The target is GreA from a Spirochaetota bacterium, a transcription elongation factor that helps stalled RNA polymerase resume work. The site is a surface of β-strands and adjoining loops, where aliphatic and aromatic side chains lie among charged and polar ones. The binder is a nanobody, numbered sequentially along its chain. All structures and binding effects here are computed, not measured.

Target sequence: MSGVMILADGLKRLKALVNLLRANRKTDKAAALASRVSFLEAQERSGSKLPRVWPNSYVTVKNLDSGETYGYKLVFPNEADGGKGNISLLTPLGMALIGRERGESFVYNSPGGLVRMVLLDLSNED

Starting nanobody: EVQLVESGGGLVQPGGSLRLSCAASGSISNILFMAWYRQAPGKGRELVAGILSDGRTLYADSVKGRFTISRDNAKNTLYLQMNSLRPEDTAVYYCAFDVRRGPFRVSSAYWGQGTLVTVSS

Co-folded model of the target and the binder:
Amino acid sequence: MSGVMILADGLKRLKALVNLLRANRKTDKAAALASRVSFLEAQERSGSKLPRVWPNSYVTVKNLDSGETYGYKLVFPNEADGGKGNISLLTPLGMALIGRERGESFVYNSPGGLVRMVLLDLSNED
Amino acid sequence: EVQLVESGGGLVQPGGSLRLSCAASGSISNILFMAWYRQAPGKGRELVAGILSDGRTLYADSVKGRFTISRDNAKNTLYLQMNSLRPEDTAVYYCAFDVRRGPFRVSSAYWGQGTLVTVSS
């Protein structure tokens, strides 16, 4: 099924990105991404069918302090376009989103400090 | 068109209690998040409490232990029990429901008109 093929392809592409980051001596980002990839692999091995954030996911997130809601598409770095709402998975928010499930709250480090967010919704379909 | 209607606001003394209600005027499906916000004079709107679709609750630090959010799933009604009220809780309180809209539109929000809560001697 297309969903299963997309997930397997997504893992290969994420692992390739980890290797690229290592080759370019971006060790902190490589380690962080590898951690998210390991989490996703563990979920796949467990047989979980729970929809999770992957590359190319559309997400709706809410800042829990301000109440502001944002829509993004999570993309690989070469596809980033802030004007279209396409954020790189290597940004602090993008990295924090990988593998999250609907309804999950999380914290990430923004330039302005810690930000508390909740993932209100996600879509992995075009 | 669905409208949210708040009720239960009013004047109360410090230490008192109020219970806010928010009811939809029509049917709403695909609710992702139901929440209370407040806006004090001269300040920005802030989240007070929210309920996720799976029932998990979230509270602003300033109200934890004093306020309790709850809902009636069958009626799409949201409640806020406010205990141990303080003058700094004075604000217009708004309810909002975030809902999913179509397969390519992730959410939009319905907002109530607001209900005034005044905590004063």

At the start, the binder's CDR1 residues L32 and F33 rest against the target's D121, K62 and L120, while CDR2 covers the target's G103, V118 and L64. From CDR3, D98 forms a salt bridge with the target's K62, and R100 forms one with its D121. This design is the current lead.

The first trial is L32Y in CDR1, and my prediction is that it greatly weakens binding. The leucine lies against the target's D121, whereas the tyrosine variant has no reliable placement on the target. A larger, rigid ring may not fit there.

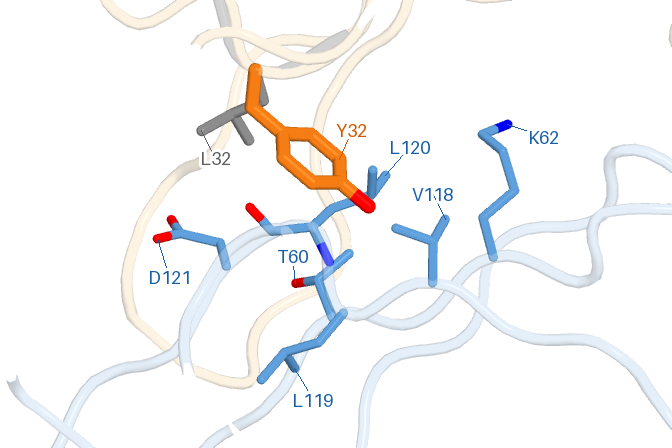
L32Y, laid onto the earlier pose near the target's L120 and D121, with the old side chain gray, the new one orange and target residues blue. The close-ups each come from a single predicted structure, whose polar contacts are dashed; the text goes by what most predictions agree on, which may be fewer bonds.

D98F in CDR3 is predicted to give a far poorer binder than the current lead. The aspartate pairs with the target's K62, and with phenylalanine the complex cannot be modeled with confidence. The swap presumably costs twice, removing the lysine's charge partner and putting a bulky ring in its place.

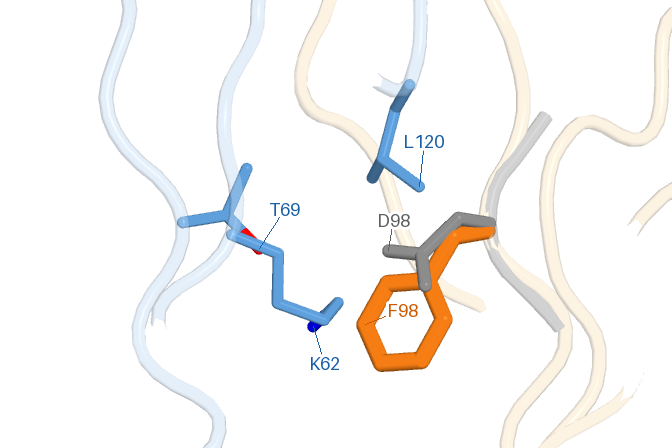
D98F, laid onto the earlier pose beside the target's K62, T69 and L120.

Should A109Q be adopted in CDR3, the target is expected to be held more tightly. Alanine makes no lasting contact, but glutamine's longer, polar side chain hydrogen-bonds to the backbone of the target's G67. The binder's D98 and R105 also gain hydrogen bonds, to the target's T69 and K84 backbone respectively, suggesting that the whole loop sits better. This becomes the current lead.

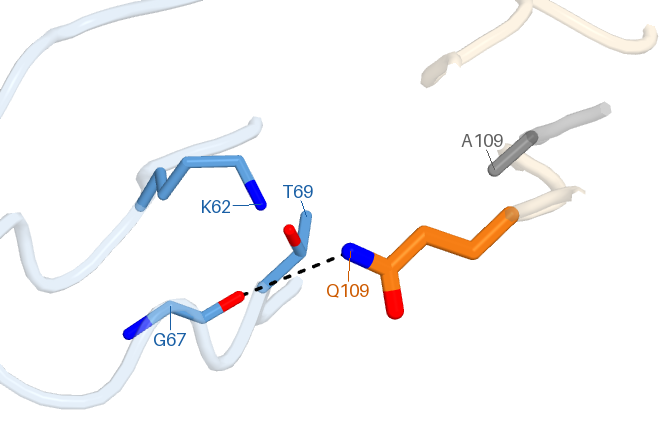
A109Q with the target's K62, G67 and T69.

The next trial models R105E and V106G together in CDR3, and they appear to enhance predicted binding. Arginine's contacts with the target's Y58, G71 and K84 go, and glutamate makes no steady ones. Glycine grazes the target's T60, where valine had no regular partner. The binder's R100 and F104 also reach the target's tail, at S123 to E125. Less positive charge near the target's lysines could help, as could a more flexible loop, but the trial cannot separate the two. Both edits carry forward.

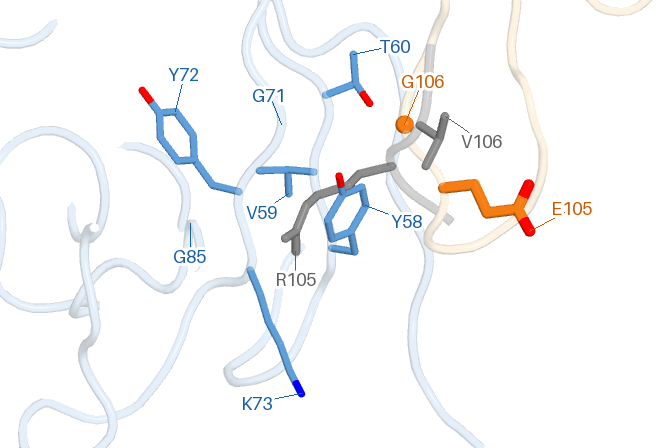
R105E and V106G near the target's Y58, T60, G71 and K73.

I predict that D54N in CDR2 strengthens binding. Aspartate has no stable contact, and asparagine only brushes the target's R102, but the pose shifts. The binder's R56 trades a hydrogen bond to the target's G103 backbone for a salt bridge with E101, and the binder's L52 reaches the target's L120. Framework contacts with the target's L64 and G67 are lost. Removing a negative charge may let CDR2 approach the target's E101 more easily. The edit joins the current lead.

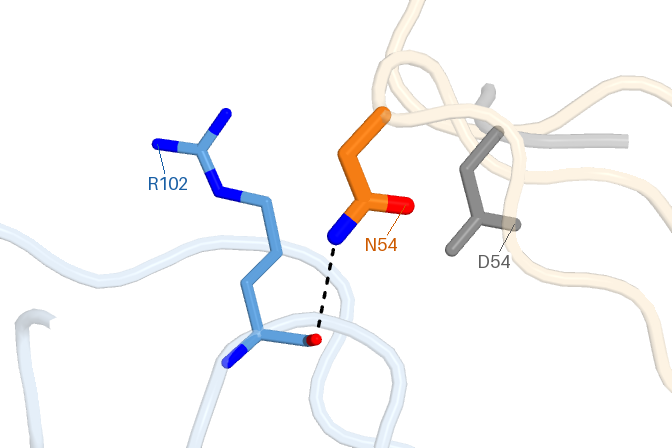
D54N beside the target's R102.

With F33I in CDR1, the binder is predicted to be much poorer than the current lead. Phenylalanine lies against the target's K62 and L120, while isoleucine only skims T69 and L120. The pose moves, taking the binder's L32 off the target's D121 and its L52 off G103 and L120. Hydrophobicity alone seems insufficient here, and the broad ring probably helps set the binder's position.

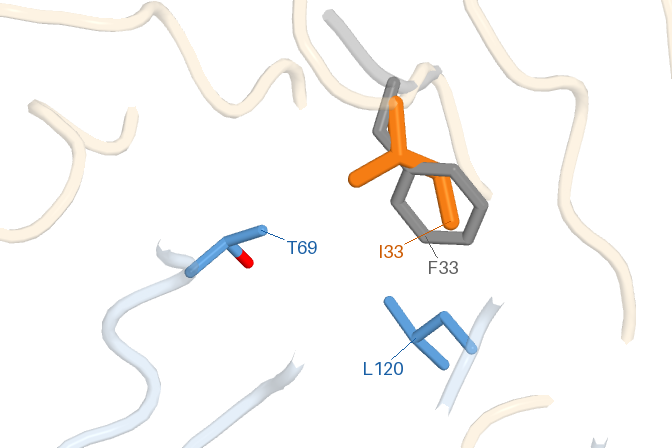
F33I near the target's T69 and L120, with the old binder laid onto the new pose.

Should L32Y be adopted on the current lead, the prediction is a far weaker hold on the target. As on the starting design, leucine's contact with the target's D121 gives way to an uncertain pose. The repeat suggests that the trouble belongs to tyrosine at this position, whatever the intervening edits have changed.

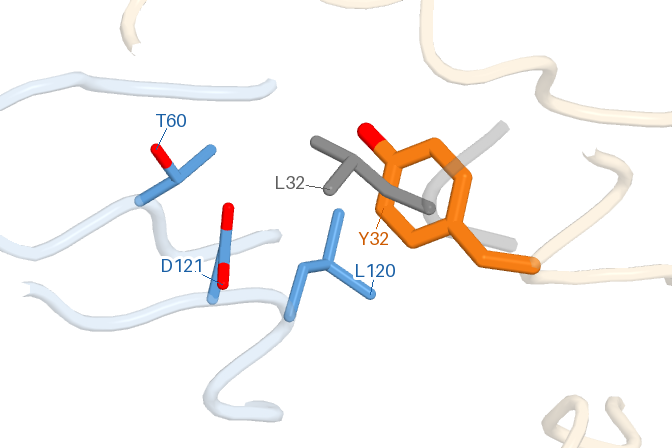
L32Y with the target's T60, L120 and D121.

Modeled together, the CDR3 edits E105N and Q109Y appear to impair binding severely. Beforehand, the binder's E105 only lightly touches the target's G71, and its Q109 is just as marginal at K62 and G67. Afterward, no dependable pose emerges. Such faint contacts do not explain so large a loss, and neither edit can be singled out.

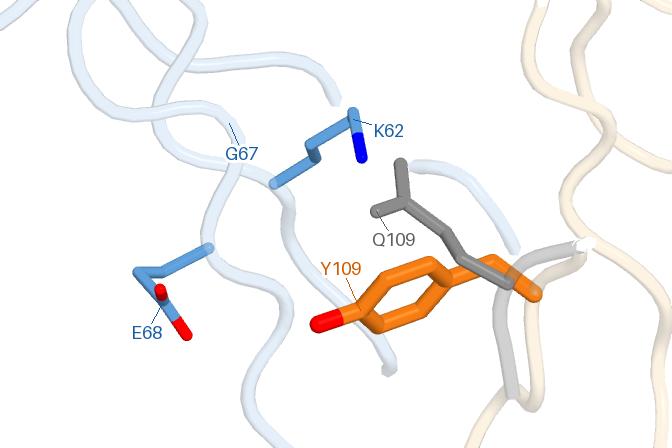
Q109Y near the target's K62, G67 and E68.

My prediction for F33G in CDR1 is sharply weaker binding. Glycine removes the ring that covers the target's K62 and L120, and the binder no longer settles into a credible position. Taken with the isoleucine result, this points to a need for a large, flat side chain.

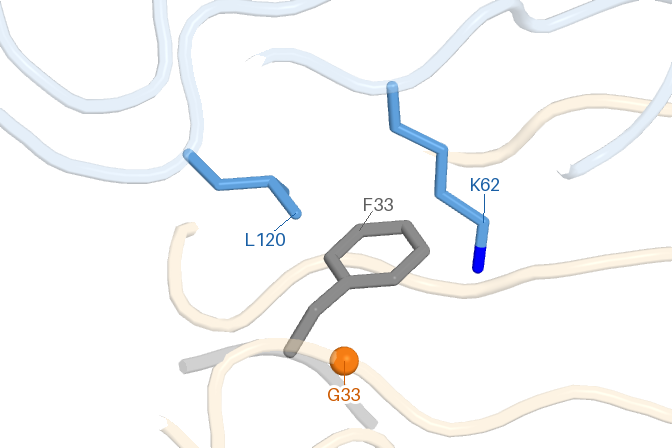
F33G with the target's K62 and L120.

L52I in CDR2 plus S107K in CDR3 likely makes a far poorer binder than the current lead, as modeled. Isoleucine keeps leucine's contact with the target's G103 but exchanges L120 for V118. Lysine loses all of serine's contact with the target's T69, including side-chain and backbone hydrogen bonds. The binder's R56, D98 and P103 also lose packing against the target's E101, L120 and Y58 respectively. The lost hydrogen bonds are a plausible cause, though either edit could contribute.

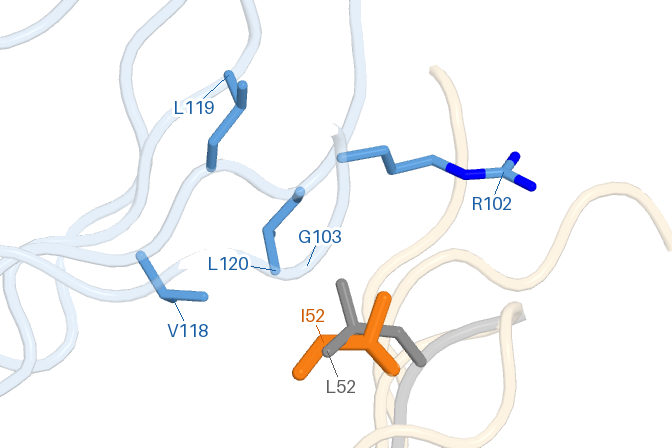
L52I with the target's G103, V118 and L120.

Should L52V be adopted in CDR2, the target is predicted to be held more tightly. Valine meets the same target residues as leucine, G103 and L120, and the binder's D98 loses its contact with L120, so the contacts do not account for the gain. The shorter side chain may simply fit more comfortably. This is now the current lead.

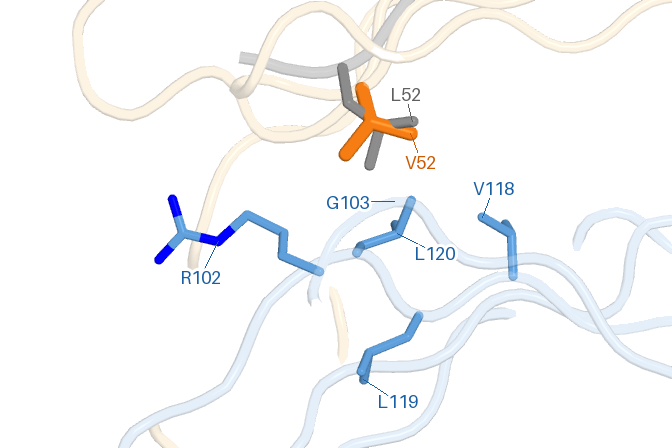
L52V with the target's G103, V118 and L120.

The next edit modeled is S107T in CDR3, and it appears to impair binding. Threonine still rests against the target's T69 but loses both the side-chain and backbone hydrogen bonds that serine makes. The binder's F104 also leaves the target's Y72. Since the hydroxyl is retained, the added methyl probably disturbs the close approach those bonds need.

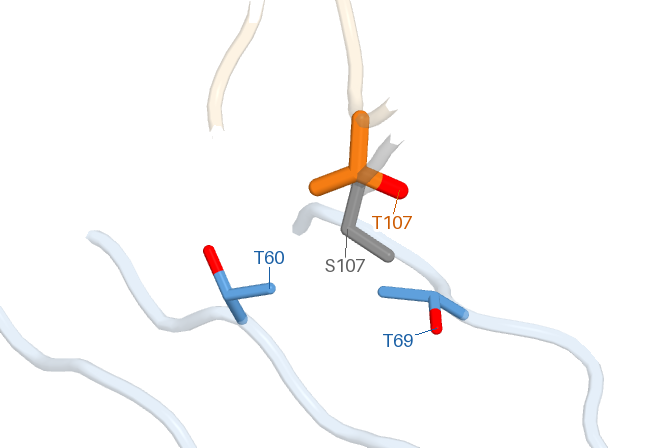
S107T beside the target's T60 and T69.

I expect P103A in CDR3 to weaken binding. Proline sits against the ring of the target's Y58, while alanine makes only glancing contact with Y58, V59, G71 and Y72. Proline likely supplies both a nonpolar face for the tyrosine and a restraint on the loop.

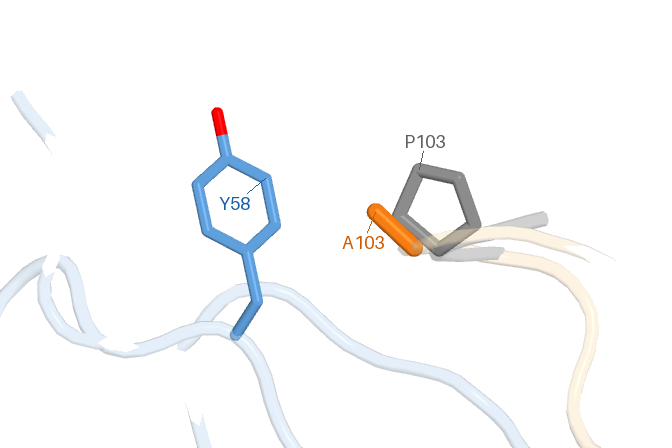
P103A beside the target's Y58.

F104Y with S108D, both in CDR3, gives a binder predicted to be about on par with the current lead. Tyrosine keeps phenylalanine's contacts with the target's Y58, K73, K84 and G85, loses Y72 and adds a hydrogen bond to N86. Neither serine nor aspartate at binder position 108 engages the target steadily. The binder's E105 gains a backbone hydrogen bond with the target's G71, yet the new bonds bring no clear net benefit, and neither edit is kept.

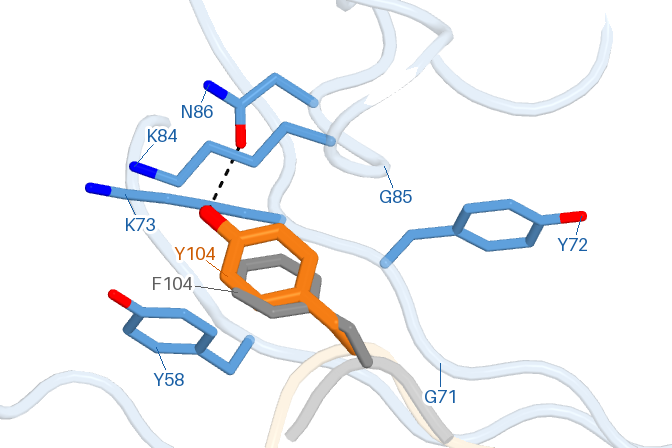
F104Y among the target's Y58, Y72, K73, K84, G85 and N86.

Should L32K in CDR1 and R56K in CDR2 be adopted, the target is expected to be held much more weakly. K32 gains a salt bridge with the target's D121 but gives up leucine's contacts with T60 and L120. K56 keeps the salt bridge to the target's E101 and the contact with G103, but no longer lies along E101. The binder's S107 also loses a hydrogen bond to the target's T69. Charge pairing apparently cannot make up for these losses, though the blame cannot be divided between the edits.

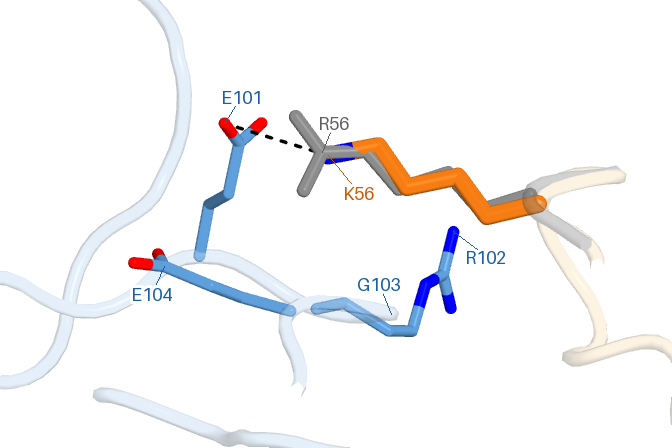
R56K near the target's E101, R102, G103 and E104.

When G106A in CDR3 is modeled, it appears to impair binding. Glycine skims the target's T60 and T69 to G71, whereas alanine presses on T69. The binder's E105 gains a backbone hydrogen bond to the target's T60, but its F104 loses Y72 and G85, and its V52 loses L120. Even a methyl seems enough to change how the loop lies, consistent with the earlier gain when valine was removed.

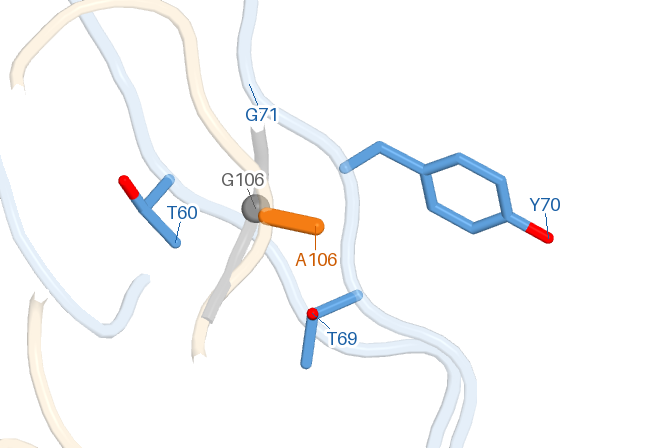
G106A with the target's T60, T69, Y70 and G71.

The best design overall carries L52V, D54N, R105E, V106G and A109Q. It is predicted to bind far better than the start, with a confidently modeled interface in which the binder's N54 hydrogen-bonds to the backbone of the target's R102.

Final nanobody: EVQLVESGGGLVQPGGSLRLSCAASGSISNILFMAWYRQAPGKGRELVAGIVSNGRTLYADSVKGRFTISRDNAKNTLYLQMNSLRPEDTAVYYCAFDVRRGPFEGSSQYWGQGTLVTVSS

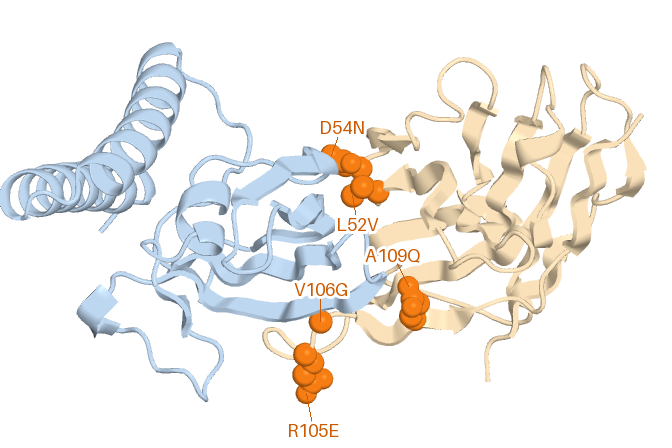
The final complex, with the target pale blue, the binder pale orange and the side chains that differ from the start as orange spheres.

The predictions favor a binder that covers the target's L120 with L32, F33 and V52: a moderate aliphatic side chain, an aromatic ring and a compact branched one. Around these, the binder's D98, R56 and R100 pair with the target's K62, E101 and D121 respectively, although R100 is never varied. Neutral asparagine is preferred to aspartate at binder position 54, and glutamine to alanine at 109.

In CDR3, the predictions favor proline at 103 against the target's Y58, an aromatic ring at 104 between Y58, K73 and K84, glycine at 106, and serine at 107 for hydrogen bonds to the target's T69. They argue against tyrosine at 32, shrinking 33, replacing the acid at 98 with a ring, and adding bulk at 106 or 107. A new salt bridge or hydrogen bond is no guarantee of a predicted gain when the packing around it is lost.